A glutamate on a loop of this GNAT family N-acetyltransferase from Flavobacteriia offered a binder both a negative charge and a hydrogen-bond partner, next to strands bearing hydrophobic side chains. The binder was a nanobody, numbered here sequentially along its chain. All structures and binding effects were model predictions, and experiments might show otherwise.

Target: MKVPTKGTAYADKELNNMYQAYSVPRSKYFVVEFGDQILGGAGIMPLNREAENICELQKMYLHPKARGKGVGSNLLKLCLSFARENNFSLCYLETMPYMLDAQELYRKNGFVYINKPMGDTGHYSCSVWMTKEL

Starting nanobody: QVQLVESGGGLVQPGRSLRLSCAASGYTVGDHYMAWYRQAPGKQRELVASISKRGIIDYADSVKGRFTISRDNGKNTVYLQMNSLKPEDTAVYYCNVRAYNYWGQGTQVTVSS

Co-folded model of the target and the binder:
Amino acid sequence: MKVPTKGTAYADKELNNMYQAYSVPRSKYFVVEFGDQILGGAGIMPLNREAENICELQKMYLHPKARGKGVGSNLLKLCLSFARENNFSLCYLETMPYMLDAQELYRKNGFVYINKPMGDTGHYSCSVWMTKEL
Amino acid sequence: QVQLVESGGGLVQPGRSLRLSCAASGYTVGDHYMAWYRQAPGKQRELVASISKRGIIDYADSVKGRFTISRDNGKNTVYLQMNSLKPEDTAVYYCNVRAYNYWGQGTQVTVSS
């Protein structure tokens, strides 16, 4: 599933794919709306549907127009609240080394770095992994 | 340094009980998602039981009603009480702090007549 490139809004096809992807139990994608455009979002998905009570924070994206007003922090807190309400015990994420602002946001919200990925998430191009106890 | 030491494994007859212990140092078990996994020869490591920092407990279906996970924060130790043991419970059992990818060395449990 794709997220928009920097500086673009979600297209209708991307939104429909998100709706279909997050139709499984204990999953949800939150979006950021500015007028009639979806300019960002983030989602919670079970990391492994049949095993541990671990979720993954996925597809975190904010268009530049949506930045700088605490929107990223609020979006993350909504995801984490959803995760707690759905009895997940641990939240996992993958990101890129150059995503420094995102990593700072995660650290400030109690995520810690780990030295290897958890499970097979299909995001094997990422090389930064973090977790938060819920 | 963070360390996890499992103990309590052994050879027992079917229907008997064992209590596994996972003593931790370098961090507080009550602040973390702690889990027991097991790995039988030729099989993948599988989750057996877990307890979150909020005390949410989960079990694999194969052990529900027979195994009980608990922790003692005063002793910084997580336990796995294993009752009504079966030959299919034979495995190396590992204690784990999932958030930091910390594993113990494992303790062998063999259930055999």

That glutamate, the target's E52, initially met the binder's Y37, L47 and R98. Changes were made to the binder, and each step was compared with the incumbent, the best design so far.

The short version for R54M+N101R: much worse predicted binding. In CDR2, R54 had rested against the target's R84 and L134 and hydrogen-bonded to the backbone of F88 and L134, while N101 in CDR3 had touched the target's K116. The variant had no reliable pose. Methionine cannot donate those bonds, and arginine might repel K116, so either change could have contributed.

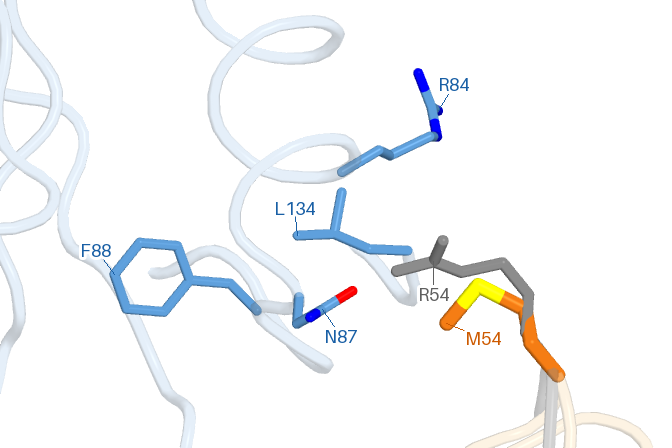
R54M overlaid on the earlier pose near target R84, F88 and L134, with the old side chain gray, the new one orange and target residues blue. Throughout, dashed lines are the polar contacts of just the one model drawn; a bond that most other predictions lack is treated as absent in the text.

Introducing D58N+N101Q gave a predicted improvement in binding. In CDR2, position 58 traded a hydrogen bond to the target's N53 for one to the backbone of A51. Q101 kept its contact with the target's K116 and added a bond to that residue's backbone. Longer reach at 101, or less negative charge near the acidic loop, may have helped. The pair became the incumbent.

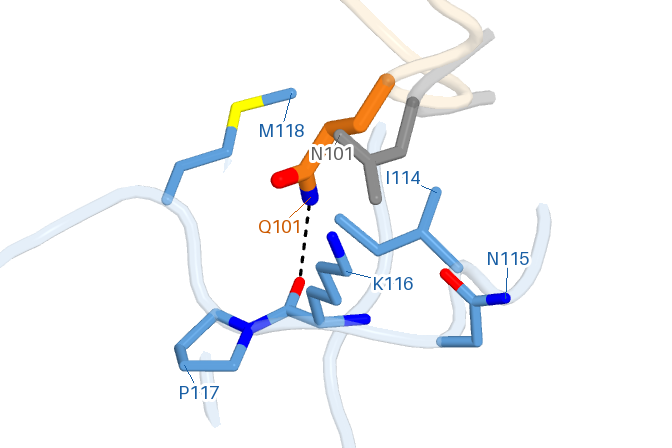
N101Q beside target residues I114 to M118.

S52G+I56L was expected to lower affinity sharply. Both positions lay in CDR2, where S52 had leaned on the target's S89 and I56 had only grazed N87 and S89. No dependable pose emerged. Such light contacts did not explain the loss, though removing one side chain and rebranching another may have altered the loop.

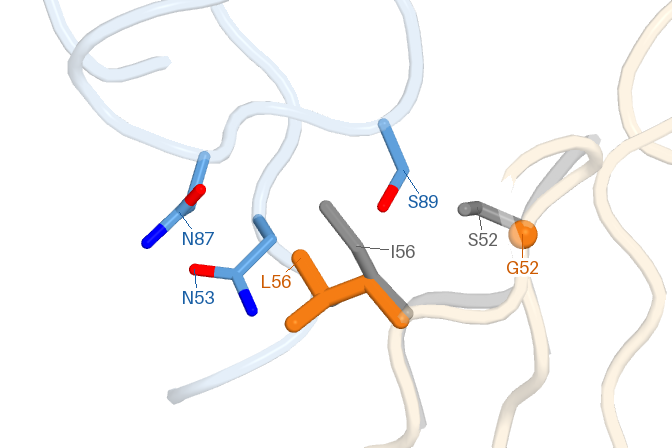
S52G+I56L overlaid on the earlier pose near target N53, N87 and S89.

With A99V+Q101R, predicted affinity diminished versus the incumbent. In CDR3, V99 kept alanine's contact with the target's L90 and exchanged T131 for M118, but R101 lost both the bond and the packing with K116. Despite some new contacts elsewhere, the binder's Y33, Y37 and L47 each lost an interaction with the target's E52, suggesting a wider shift.

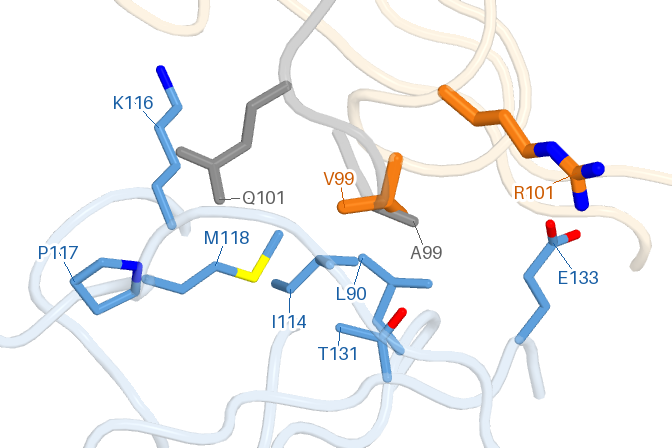
A99V+Q101R near target L90, K116, M118 and T131.

Carrying D31E+K53L, the binder was predicted to bind less readily. D31 in CDR1 had brushed the target's E133, whereas E31 found no lasting partner. L53 in CDR2 touched both E133 and L134, but removed a positive charge from beside an acid, a possible cost. The binder's A99 also left the target's L90.

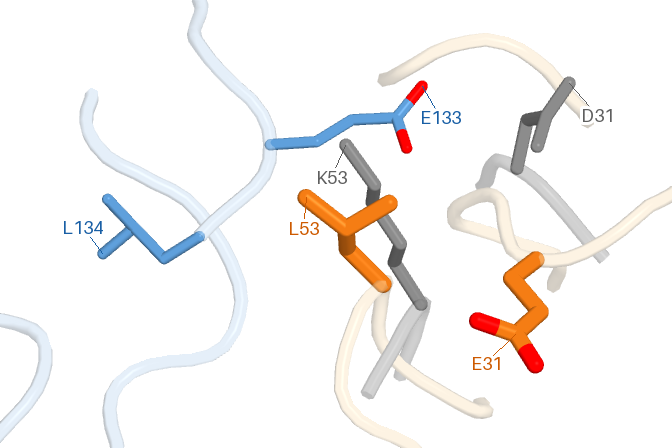
D31E+K53L near target E133 and L134.

For Y33F+R54Q, the short version was a prediction of far weaker binding. Y33 in CDR1 had lain against the target's E52, I54, S89 and L90, bonding to the E52 backbone and, through its own backbone, to E133. Phenylalanine lacks the hydroxyl, and glutamine at 54 lacks arginine's reach and charge. The pose became uncertain, and the two effects could not be separated.

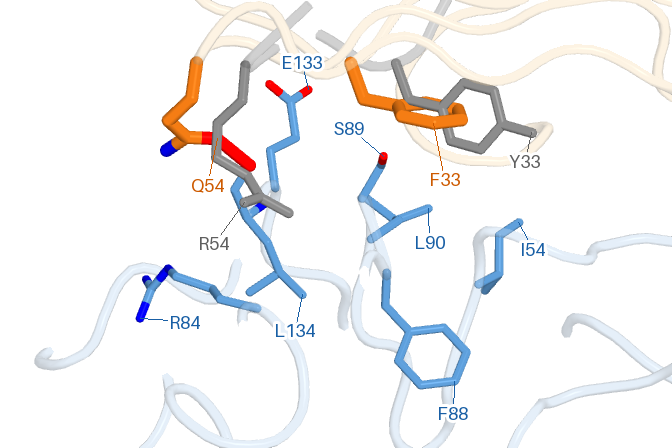
Y33F+R54Q near target I54, R84, F88, S89, L90, E133 and L134.

Introducing R54Q+R98K brought a steep decline in predicted binding. Q54 still touched the target's L134 but lost R84 and both backbone bonds. R98 in CDR3 had formed a salt bridge with the target's E52 and packed against I54 and M118, whereas K98 held no stable contact. Lysine kept the charge, so arginine's broad, flat tip may have mattered too.

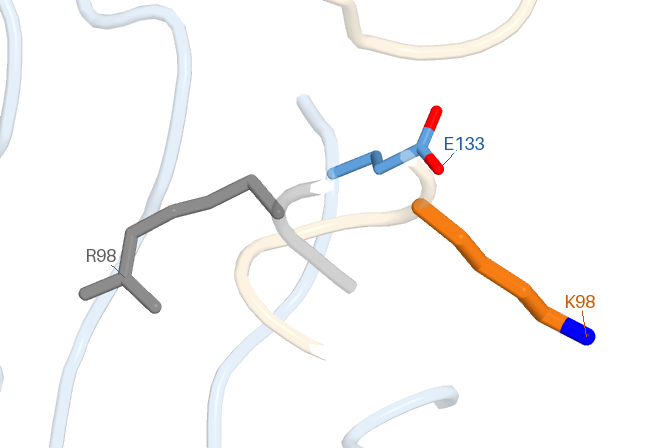
R98K near target E133, with the old binder overlaid on the new pose.

R54D alone was expected to reduce affinity greatly, and it left no trustworthy pose. This step isolated position 54. Aspartate might have seemed a natural partner for the target's R84, but it is short and cannot donate hydrogen bonds to the backbone carbonyls of F88 and L134. Those bonds probably counted for more than charge pairing with R84.

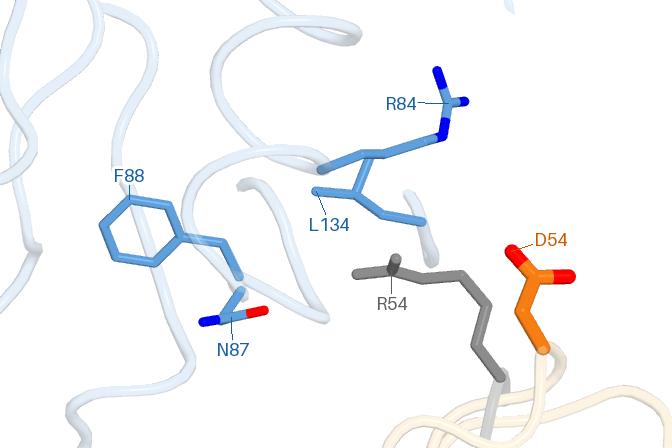
R54D near target R84, N87, F88 and L134.

Under R54D+N58V, predicted affinity fell far below the incumbent's. Besides giving up the arginine, this pair replaced the amide bonded to the target's A51 backbone with a nonpolar group. Again no pose was reliable. Since R54D had done as much alone, little could be learned about valine.

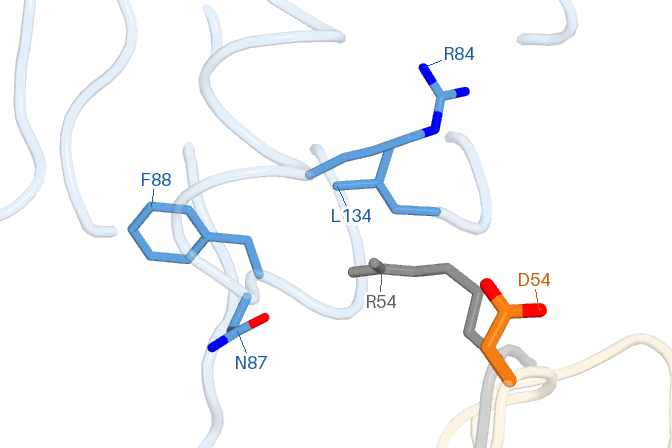
R54D overlaid on the earlier pose near target R84, N87, F88 and L134.

With M34N+S52G, the binder was predicted to bind more readily. Position 34 in CDR1 had no persistent target contact before or after, and G52 only skimmed the target's S89. The binder's R98 moved away from the like charge of the target's R49, but its R54 approached the target's R84, H32 lost a bond to E133, and Y100 left V112. The contacts gave no clear explanation. The pair became the incumbent, showing that glycine at 52 was acceptable in this company.

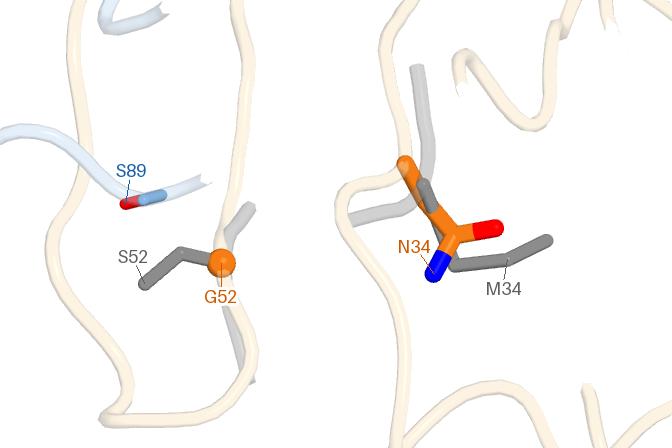
M34N+S52G near target S89.

Y100L, in short, meant better predicted binding. Neither side chain at this CDR3 position held on to the target. The neighbouring Q101, however, gained packing against the target's I114 and a bond to the backbone of N115. The smaller leucine may have let the loop settle closer, and it was carried forward.

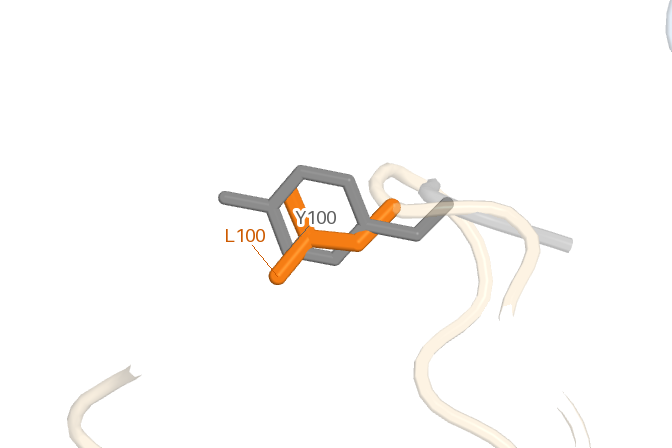
Y100L, with no target residue close enough to be drawn.

Introducing K53V+R98M produced a large predicted drop in binding. K53 had lain against the target's E133, while R98 had paired with E52 and covered I54, L90 and M118. The variant could not be placed with confidence. Methionine might suit the hydrophobic patch but cannot form a salt bridge, and together the changes removed two positive charges facing acids.

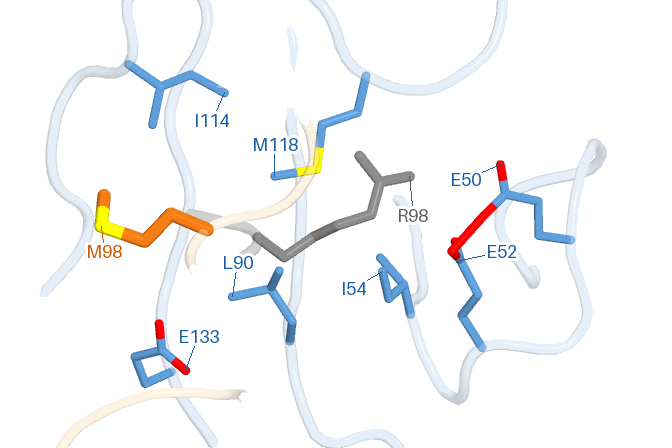
R98M overlaid on the earlier pose near target E52, I54, L90 and M118.

D31G was expected to weaken affinity substantially. Aspartate and glycine alike made only glancing contact with the target's E133, but the binder's Y33 lost its hold on the target's E52 and I54. New contacts with the target's T131, E133 and L134 did not compensate. Glycine's flexibility may have let CDR1 slip.

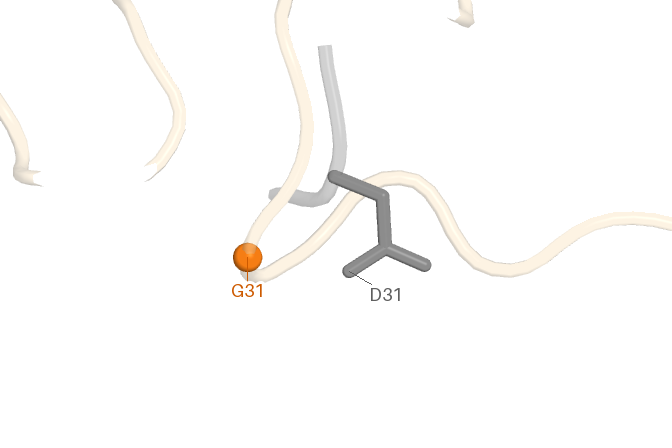
D31G, with no target residue close enough to be drawn.

After Y33N, predicted affinity stood far below the incumbent's. Asparagine kept the backbone bond to the target's E133 and made a bond to S89, but lost the ring's packing and the bond to the E52 backbone. The binder's R98 also left the target's I54. A small polar group apparently could not fill the space.

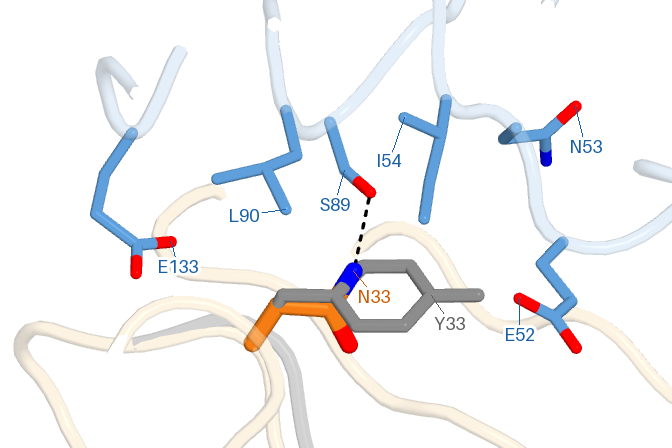
Y33N near target E52, I54, S89, L90 and E133.

Bearing K53E+I56Y, the binder was predicted to bind much less readily. Glutamate put a negative charge where lysine had met the target's E133, and tyrosine added bulk where isoleucine had met N87. With no credible pose, repulsion and crowding both remained possible causes.

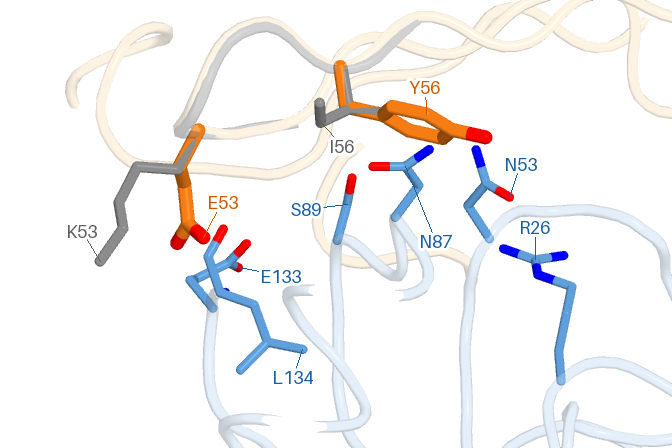
K53E+I56Y overlaid on the earlier pose near target N87, S89, E133 and L134.

The short version for Y33K: much poorer modelled binding. No convincing pose remained to replace tyrosine's contacts with the target's E52, I54, S89 and E133. Lysine offered length and a charge complementary to the nearby acids, but, like asparagine, it lacked the broad ring this surface seemed to favor.

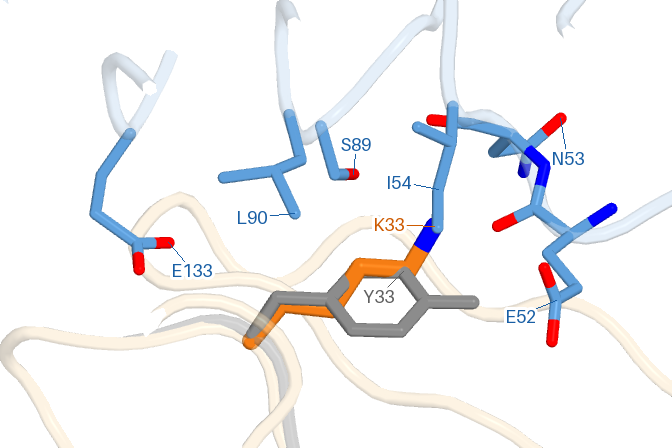
Y33K overlaid on the earlier pose near target E52, I54, S89 and E133.

Introducing H32Y+I56S led to a severe decline in predicted binding. Y32 in CDR1 touched the target's E133 as histidine had. S56 exchanged packing on the target's N87 for a hydrogen bond to S89, and the binder's R54 lost its bond to the F88 backbone. That disturbance may have been the cost, though neither change was tested alone.

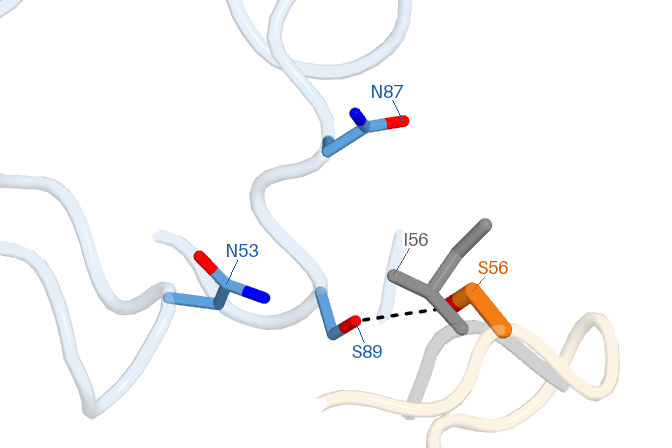
I56S near target N53, N87 and S89.

The best design overall was therefore the one reached with Y100L, carrying M34N+S52G+D58N+Y100L+N101Q. Its modelled interface was confident, and its predicted binding was far better than the starting nanobody's.

Final nanobody: QVQLVESGGGLVQPGRSLRLSCAASGYTVGDHYNAWYRQAPGKQRELVASIGKRGIINYADSVKGRFTISRDNGKNTVYLQMNSLKPEDTAVYYCNVRALQYWGQGTQVTVSS

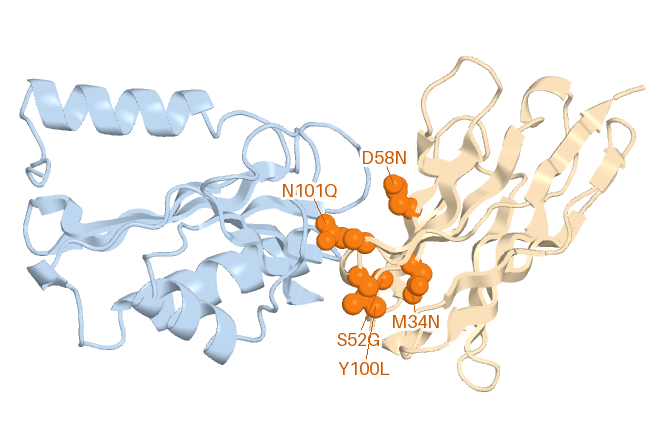
The final complex, with the target pale blue, the binder pale orange and side chains differing from the start as orange spheres.

The predictions favored a binder built around Y33, R54 and R98. Tyrosine at 33 covered the target's I54 and S89 while bonding to the E52 backbone. Arginine at 54 reached the backbone of the target's F88 and L134, despite the nearby R84. Arginine at 98 paired with the target's E52, supported by the framework's Y37 and L47, and lay across the hydrophobic I54, L90 and M118, although it was only ever changed alongside another residue.

Around that core, the preferred design used neutral amides at 58 and 101 to bond to the target's backbone at A51, N115 and K116, and leucine rather than tyrosine at 100. It kept K53 beside the target's E133 and I56 against N87. The predictions argued against aspartate at 54, asparagine or lysine at 33 and glycine at 31, and, less directly, against arginine at 101 or giving up the positive charges at 53 and 98. Positions with little or no target contact also deserved care, since they appeared to influence how their neighbours met the surface.